# Swapping side chains in an antibody against RibF

An arginine on a surface loop sat at the heart of this binding site, where the starting antibody surrounded it with tyrosine rings and met its charge with an aspartate. It belonged to RibF, a putative bifunctional riboflavin kinase/FMN adenylyltransferase from Geobacillus thermodenitrificans. Every structure and outcome here was a computed prediction, untested by experiment.

The target sequence was: MKVHEANQGLTLPGSVVAIGAFDGVHQGHQAVLRQAVERSRQLGVESVAYTIDPPPRCRFQGSRMLTTLQEKLDRFAVLGLNHAVVAHFDERYAARRVDAFIRELTALNPREVIVGQDFRFGRNREGDVALLRRHFPVRIVQTVCCADGQRISSTRIRELIERGEWEQSTVLLGWPLSS

The starting antibody's heavy and light variable domains were: VH: QVQLQQWGAGLLKPSETLSLTCAVYGGSISSYYWSWIRQPPGKGLEWIGYIYYSGSTDYNPSLKSRVTISVDTSKNQFSLKLNSVTAADTAVYYCARDWGEYAFDIWGQGSLVTVSS VL: DIQMTQSPTSLSASVGDRVTITCRASQGISSWLTWYQQKPEKAPKSLIYAASSLQSGVPSRFSGSGSGTDFTLTISSLQPEDFATYYCQQYYDYPWTFGQGTRLEIK

Predicted structure:
């Protein structure tokens, strides 16, 4: 897997791009990322994980990251992603225009862009899925639930870890607990 | 097919307010950024600022204290105000469509604004 | 601010010549550079966007190359209508900035 910074101008002849914070690369994230890998093989193009580091919730709300950046990238590699594009999340990145994000994606020549239900981007969250669909084919991935019907999320996994419920946190995460 | 037409006062005295309007024809103002750029006679180009059709703005730090850009989506227009002008503000002023893939792909015809000494 | 420096500031050439104009950014801008042509008393016209992509309706004798900090506009066979001033512009980071211009004159 090749790793790039978002501003380094990666250009591809075609891609499938999954976008998210992917904190912990939990089983819900793995469903998204495996779909990106599968779709890219079907279309004869490369797979890309576009990820934000640190996650916005960790920056603004003080939430702990489930993984370091390197641990997240290693998990992407295990899942079979061809590329990771890392966007450093800070005040400057959060103030960027919506077209700056569209421009970065355009260079990847996406045949398909995979995002979550509530995906927003750009300054003041002015970018949404409708804007993204004007430029690219977009697939929305639905919330992934565990066997008991509860939602798999980084927030829930952090809560389980804080309560010492290691076995269930590992089941939802799909990786050994680390660092 | 998209065209920009601009108008406003061409001769000002020092301390007056520059005011220009740009209308969008053959397309919608929605879902784009809209910029103002100026060019002093015989000189290069300087970006003044932009507005998003939703109302969000950003300005060149060199002008930020004096500039206001506004949008009227119902009229398919956006405008520039520059307060407290001096002779240094004498330039041709352009409106332009602004999008991150193409930069400024469509320009207005230009408006010469002269500030008397 | 990202400073854009064009070279040369002016250039004399004959019809049919191959012309090369360069633009250097004070820091890396990836491929986010546009070339404009401006004739006297006219608005600038976009020629090349994203360093190398030809704008619709622009003749194929125009080409752009480069990434990072060093960029080139090439006119493969100069035509009478190509005598103009050429500007580069970065759109990598705010504020947007332009090169000082290159004036291309008939020899």
């Amino acid at each position: 897997m090749k790793v790039h910074e978002a501003n380094q101008g990666l250009t591809l002849p075609g891609s499938v791009v999954a976008i998210g914070a992917f904190d912990g690369v939990h089983q819900g994230h793995q469903a998204v990322l495996r779909q990106a890998v599968e779709r890219s093989r079907q279309l004869g193009v490369e797979s890309v994980a576009y990820t934000i580091d640190p996650p916005p919730r960790c920056r603004f709300q003080g939430s702990r990251m489930l993984t370091t950046l390197q641990e997240k990238l290693d998990r992407f590699a295990v899942l079979g992603l061809n590329h990771a594009v890392v966007a450093h999340f800070d005040e400057r990145y959060a103030a960027r225009r919506v077209d700056a994000f569209i421009r970065e994606l355009t260079a990847l020549n996406p045949r398909e862009v995979i995002v979550g239900q509530d995906f927003r981007f750009g300054r003041n969250r002015e970018g949404d899925v409708a804007l993204l669909r004007r430029h690219f084919p977009v697939r929305i991935v639905q919330t992934v639930c565990c066997a008991d019907g509860q939602r798999i999320s980084s927030t829930r996994i952090r809560e389980l870890i804080e309560r010492g419920e290691w076995e269930q946190s590992t089941v939802l995460l799909g990786w050994p607990l680390s660092s | 097919q998209v065209q920009l037409q601009q108008w406003g006062a061409g001769l000002l005295k020092p301390s007056e307010t520059l005011s220009l309007t740009c209308a969008v024809y053959g397309g919608s103002i929605s879902s784009y950024y809209w910029s103002w750029i100026r060019q002093p006679p015989g000189k290069g180009l300087e970006w003044i600022g932009y507005i998003y059709y939703s109302g969000s703005t950003d300005y060149n730090p060199s002008l930020k204290s004096r500039v206001t850009i506004s949008v009227d989506t119902s009229k398919n227009q956006f405008s520039l105000k520059l307060n407290s002008v001096t002779a240094a503000d004498t330039a041709v002023y352009y409106c332009a469509r602004d999008w991150g893939e193409y930069a400024f792909d469509i320009w207005g015809q230009g408006s010469l604004v002269t500030v008397s000494s | 601010d990202i400073q854009m420096t064009q070279s040369p500031t002016s250039l004399s050439a004959s019809v049919g010549d191959r012309v090369t104009i360069t633009c250097r950014a004070s820091q890396g801008i990836s491929s986010w550079l546009t070339w404009y042509q401006q004739k006297p008393e006219k608005a600038p016209k976009s020629l090349i966007y994203a360093a190398s992509s030809l704008q619709s309706g622009v003749p194929s004798r125009f080409s752009g190359s480069g990434s990072g900090t060093d960029f080139t506009l090439t006119i493969s066979s100069l035509q009478p209508e190509d005598f103009a001033t050429y500007y580069c512009q970065q759109y990598y980071d705010y504020p947007w900035t332009f090169g000082q211009g290159t004036r291309l004159e008939i020899k």

Numbering ran sequentially along each chain, with no antibody scheme applied. Antibody residues are labelled heavy or light, and all others belong to the target.

That arginine was R97. Heavy Y33, heavy Y50 and light Y94 lay against it, and heavy D98 supplied the salt bridge. Elsewhere, heavy S54 and heavy S56 hydrogen-bonded to E126, while light W32 and light Y91 leaned on R103. A script chose the swaps, and each mutant was compared with the parent, meaning the best design so far.

## Heavy D58N and light W96L

The predicted effect of heavy D58N with light W96L on binding was severely detrimental. In the parent, heavy D58 only grazed R123, as light W96 did R97. The swaps removed a negative charge near one arginine and an aromatic ring near the other. Either loss might have mattered, but the mutant could not be placed reliably on the target, leaving no new contacts to interpret. The parent stayed.

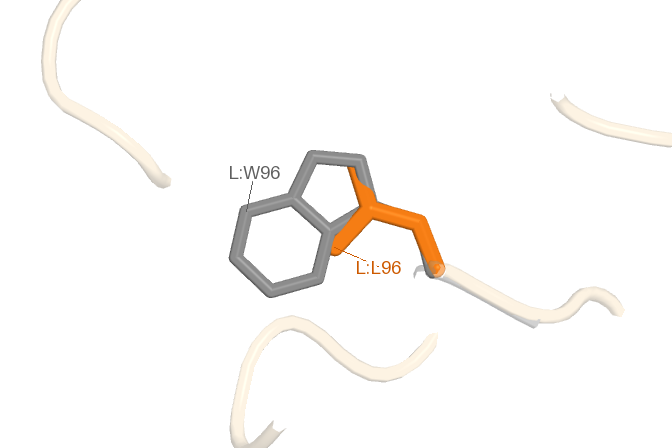
Light W96L, with the parent overlaid on the mutant's pose, the old side chain gray and the new one orange; target residues, otherwise blue, were too distant to draw. These views use one predicted model apiece and draw its polar contacts as dashes; the text goes by what most predictions agree on, which may be fewer bonds.

## Heavy Y32H and heavy D58N

Predicted affinity after heavy Y32H and heavy D58N stood far below that of the parent. Heavy Y32 had made only glancing contact with R134, and heavy D58 with R123. With a smaller ring and a neutral amide in their places, no convincing binding mode emerged. Such faint contacts did little to explain so large a loss, and both swaps were dropped.

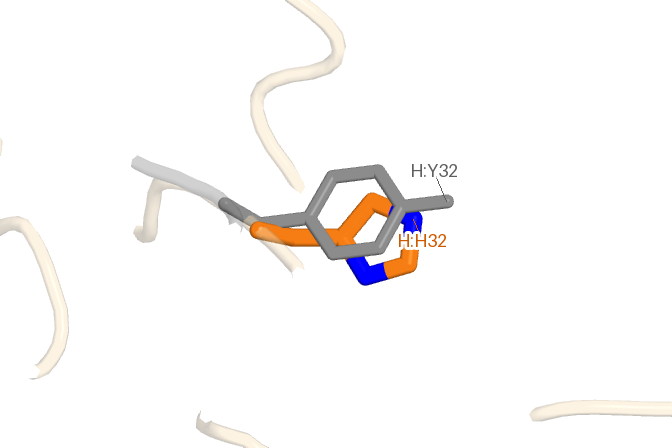
Heavy Y32H, with the parent overlaid on the mutant's pose and no target residue near enough to show.

## Heavy I29F, heavy S31G and heavy D58N

The mutant with heavy I29F, heavy S31G and heavy D58N behaved in the prediction as a badly compromised binder. Its position on the target was uncertain. Heavy I29 had made no consistent contact, but glycine removed the hydroxyl of heavy S31, which had hydrogen-bonded to R134. That offered one possible cause, and the recurring heavy D58N another. None of the swaps was kept.

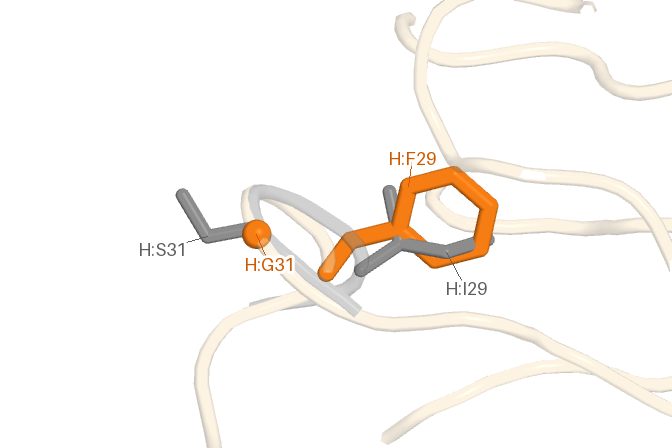
Heavy S31G and heavy I29F, with the parent superimposed on the mutant's pose and no target residue in range.

## Heavy D58N and heavy G100S

For the mutant carrying heavy D58N and heavy G100S, computed affinity declined steeply. The backbone of heavy G100 had hydrogen-bonded to D99, and adding a side chain may have disturbed that close approach, although the new pose was too uncertain to tell. Every mutant with heavy D58N had now failed, suggesting that the negative charge near R123 mattered. That swap never appeared alone, however, so the case was circumstantial. The starting design remained the parent.

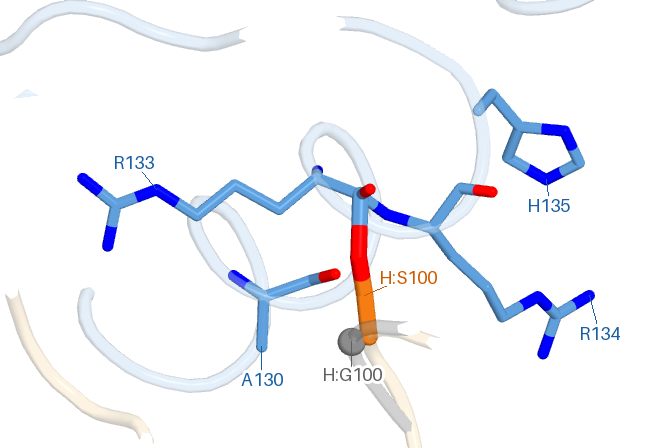
Heavy G100S, with the parent overlaid on the mutant's pose beside target A130, R133, R134 and H135.

## Heavy S31Y and light A50K

Modelled in complex with the target, the mutant with heavy S31Y and light A50K seemed a stronger binder. Heavy S31 had offered a hydrogen bond to R134, whereas heavy Y31 rested against A130, L131 and R134. A broad ring can cover small nonpolar side chains and the hydrocarbon stem of an arginine in a way that serine cannot. Heavy Y52 also gained contact with V98, while light Y91 lost its backbone hydrogen bond to R103.

Light position 50 made no lasting contact as either alanine or lysine. The tyrosine was therefore the likelier source of the gain, though it was not tested alone. Both swaps passed into the new parent.

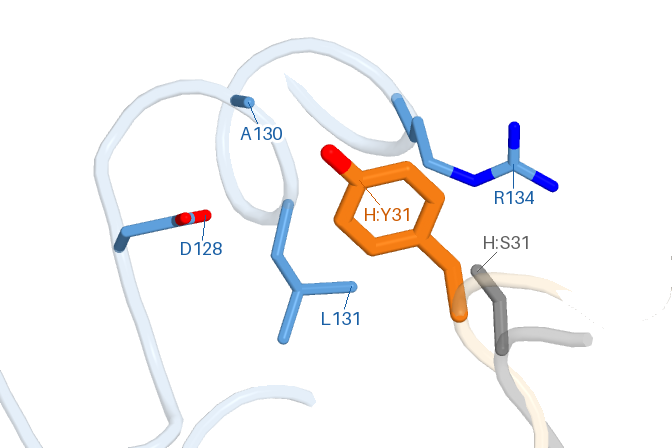
Heavy S31Y beside target D128, A130, L131 and R134.

## Heavy S56T and light D93E

Compared with the parent, heavy S56T with light D93E was predicted to reduce affinity. Heavy T56 kept the serine's hydrogen bond to E126, added one to N124 and pressed against R123 and E126. Light E93 preserved the aspartate's salt bridge to R92.

Among the surrounding shifts, heavy D58 gained a salt bridge to R123, but heavy T57 lost its backbone hydrogen bond to that arginine, and heavy W99 lost contact with I102. The bulkier side chains may have nudged the interface out of a better fit despite the added contacts. Neither was kept.

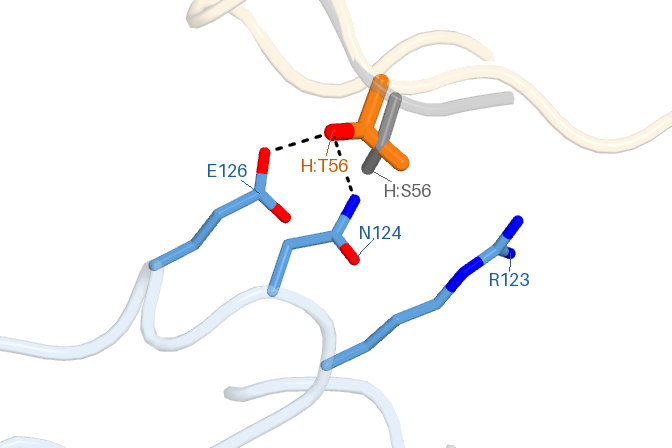
Heavy S56T beside target R123, N124 and E126.

## Heavy Y53H, light K50A and light Y92D

The modelled effect of heavy Y53H, light K50A and light Y92D on binding was strongly detrimental. None of the replaced residues consistently touched the target in the parent, and the mutant found no dependable pose. The contacts offered no explanation, and the parent stood.

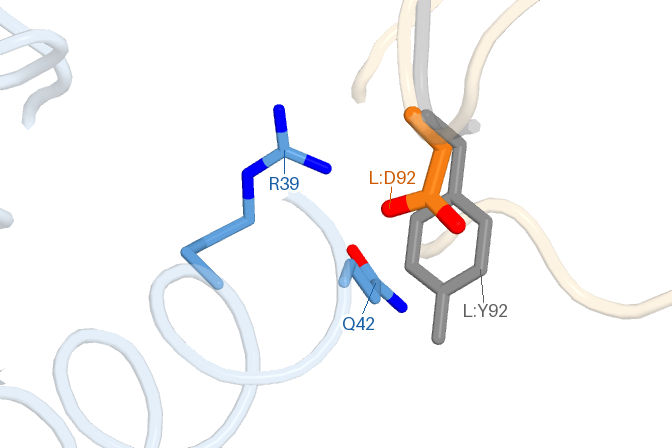
Light Y92D, with the parent overlaid on the mutant's pose beside target R39 and Q42.

## Heavy G27D, heavy E101L, light K50A and light Y92D

Predicted affinity after heavy G27D, heavy E101L, light K50A and light Y92D stood above that of the parent. Light D92 now brushed R103, placing a negative charge near it, and light Y91 recovered its backbone hydrogen bond to that arginine. Heavy E101 had skimmed R103, whereas heavy L101 made no regular contact. Heavy position 27 and light position 50 stayed out of the interface.

A better arrangement around R103 was a plausible cause, but no single swap could claim it. Both light swaps had also been in the preceding failure, so their company evidently mattered. This mutant became the parent.

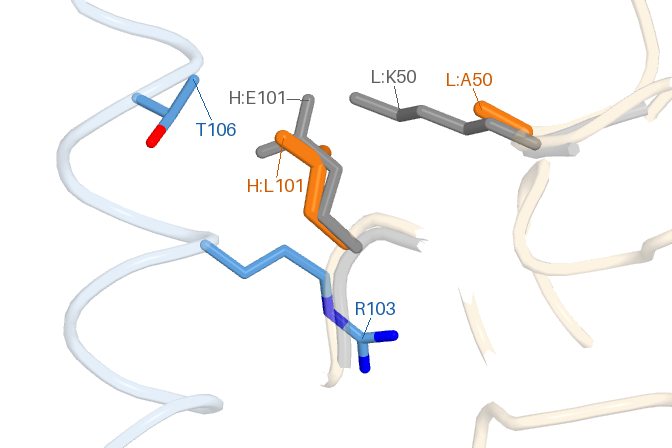
Heavy E101L and light K50A with target R103 and T106.

## Heavy D27G and heavy Y53R

The mutant with heavy D27G and heavy Y53R behaved in the prediction as a binder roughly equivalent to the parent. Heavy position 27 remained out of contact, while heavy R53 just reached D128, which the tyrosine had not. Heavy S54 settled against E126, but heavy Y31 slipped off A130 and heavy Y52 off V98. These small gains and losses may have cancelled, and the parent was retained.

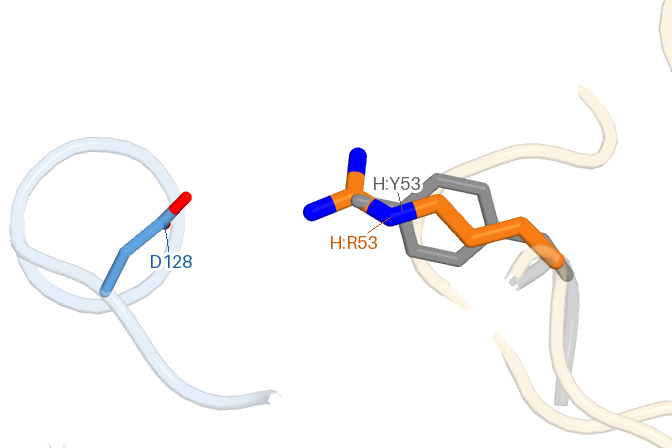
Heavy Y53R beside target D128.

## Light G28D

For the light G28D mutant, computed affinity held about steady. Neither glycine nor aspartate engaged the target, so the added charge apparently had no partner to attract, even with arginines plentiful across the site. The swap was not carried forward.

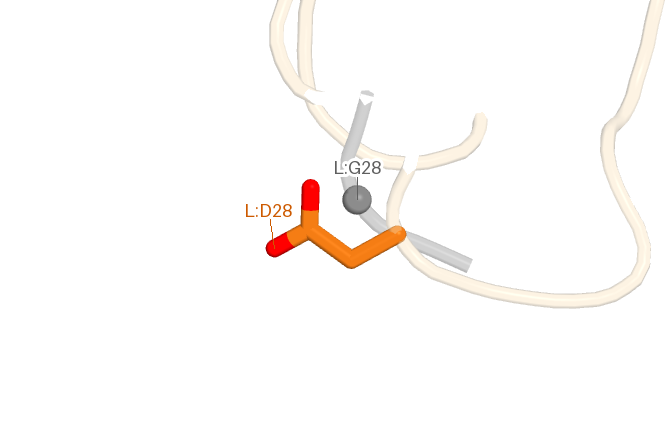
Light G28D, with no target residue close enough to draw.

## Heavy Y53H and light Q89L

Modelled with the target, the mutant carrying heavy Y53H and light Q89L seemed little different as a binder. Neither position made sustained contact before or after. Elsewhere, heavy S54 gained packing against E126, heavy W99 against V98 and heavy L101 against R103, without a clear benefit. Histidine was thus tolerated at heavy position 53 in this setting, but the parent stayed.

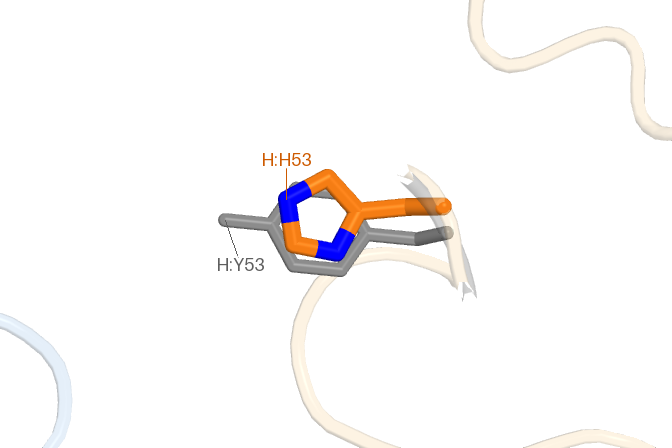
Heavy Y53H, with no target residue within drawing distance.

## Heavy D58E

Heavy D58E was predicted to reduce affinity slightly relative to the parent. Aspartate had only grazed R123, and the longer glutamate formed a salt bridge with it. Exposed salt bridges often gain little, because they displace water and restrain flexible side chains. Together with the asparagine mutants, this hinted that a short acidic side chain suited the position best. The aspartate was kept.

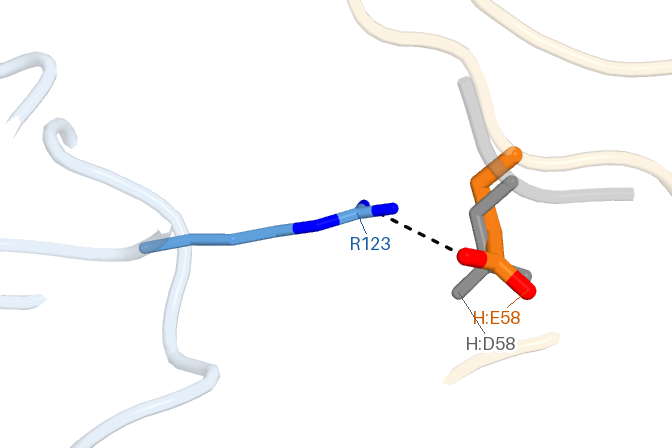
Heavy D58E beside target R123.

## Heavy D27G and light Q89L

The predicted effect of heavy D27G with light Q89L on binding was favorable. Neither position held a target contact in either form, so the benefit was presumably indirect. Heavy W99 traded contact with I102 for V98, and heavy L101 came to rest against R103.

Both new contacts had also appeared in the earlier mutant with light Q89L, suggesting that this leucine influenced how the third heavy binding loop sat. Yet each swap had previously been part of a neutral pair, and the contacts did not fully explain the difference. Both entered the new parent.

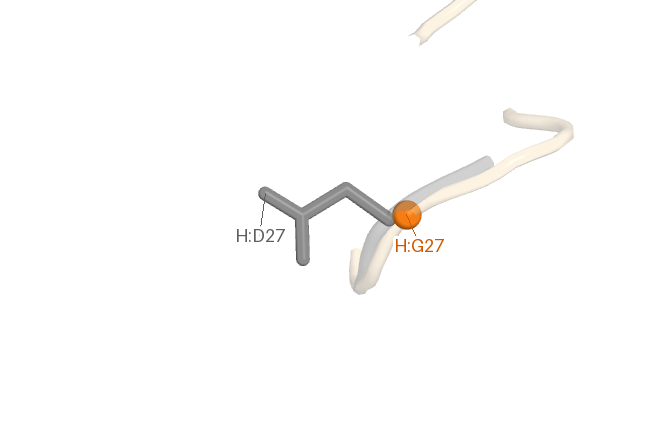
Heavy D27G, with no target residue near enough to appear.

## Heavy Y53H, heavy L101Y and light L89Q

Computed affinity after heavy Y53H, heavy L101Y and light L89Q stood far below that of the parent. Heavy Y101 kept the leucine's contact with R103 and extended to T106, while the other swapped positions stayed clear of the target. Heavy S54 gained packing against E126, but heavy W99 lost V98. The larger ring, the restored glutamine or the whole combination may have unsettled the loop holding heavy W99. The mutant was discarded.

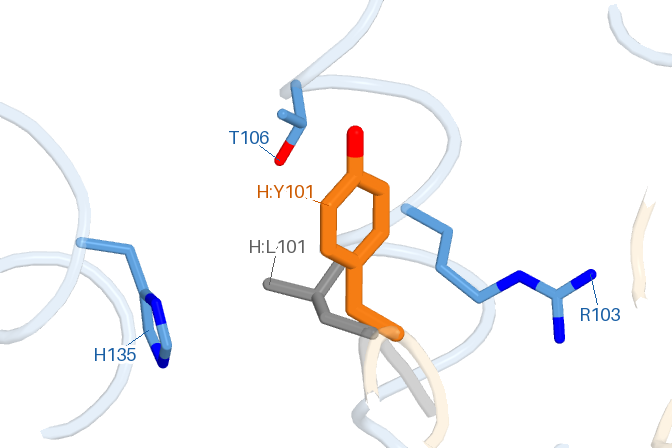
Heavy L101Y beside target R103, T106 and H135.

## What the predictions favored

The best design was the parent produced by heavy D27G and light Q89L, and it was predicted to bind far better than the start. After reversions, it differed by heavy S31Y, heavy E101L, light Q89L and light Y92D.

Its sequence was: VH: QVQLQQWGAGLLKPSETLSLTCAVYGGSISYYYWSWIRQPPGKGLEWIGYIYYSGSTDYNPSLKSRVTISVDTSKNQFSLKLNSVTAADTAVYYCARDWGLYAFDIWGQGSLVTVSS VL: DIQMTQSPTSLSASVGDRVTITCRASQGISSWLTWYQQKPEKAPKSLIYAASSLQSGVPSRFSGSGSGTDFTLTISSLQPEDFATYYCLQYDDYPWTFGQGTRLEIK

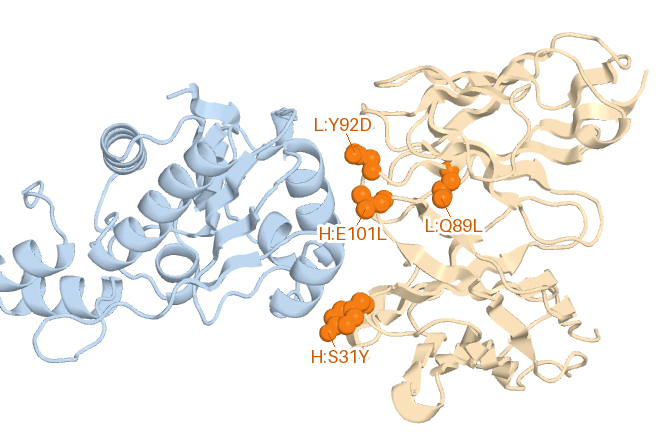
The whole final complex, with the target pale blue, the antibody pale orange and side chains that differed from the start as orange spheres.

The predictions favored aromatic rings around this target's arginines. Heavy Y33, heavy Y50, light Y94 and light W96 enclosed R97, while light W32 and light Y91 met R103 alongside heavy L101. Large rings also covered the nonpolar surface, with heavy Y31 over A130 and L131 next to R134, heavy W99 against V98 and L131, and heavy Y52 on V98.

Small side chains suited the polar contacts: serines at heavy 54 and 56 for E126, glycine at heavy 100 for backbone bonds to D99 and R103, and aspartates at heavy 98 and light 93 for R97 and R92. Many of these positions were never varied, so their roles rested on the modelled structure alone.

The predictions argued against lengthening heavy D58 and, less cleanly because the swaps came in groups, against neutralizing it or enlarging heavy S56, heavy G100, heavy L101 or light D93. They favored preserving the fit around the arginines, since an extra hydrogen bond or salt bridge was no guarantee of better predicted binding.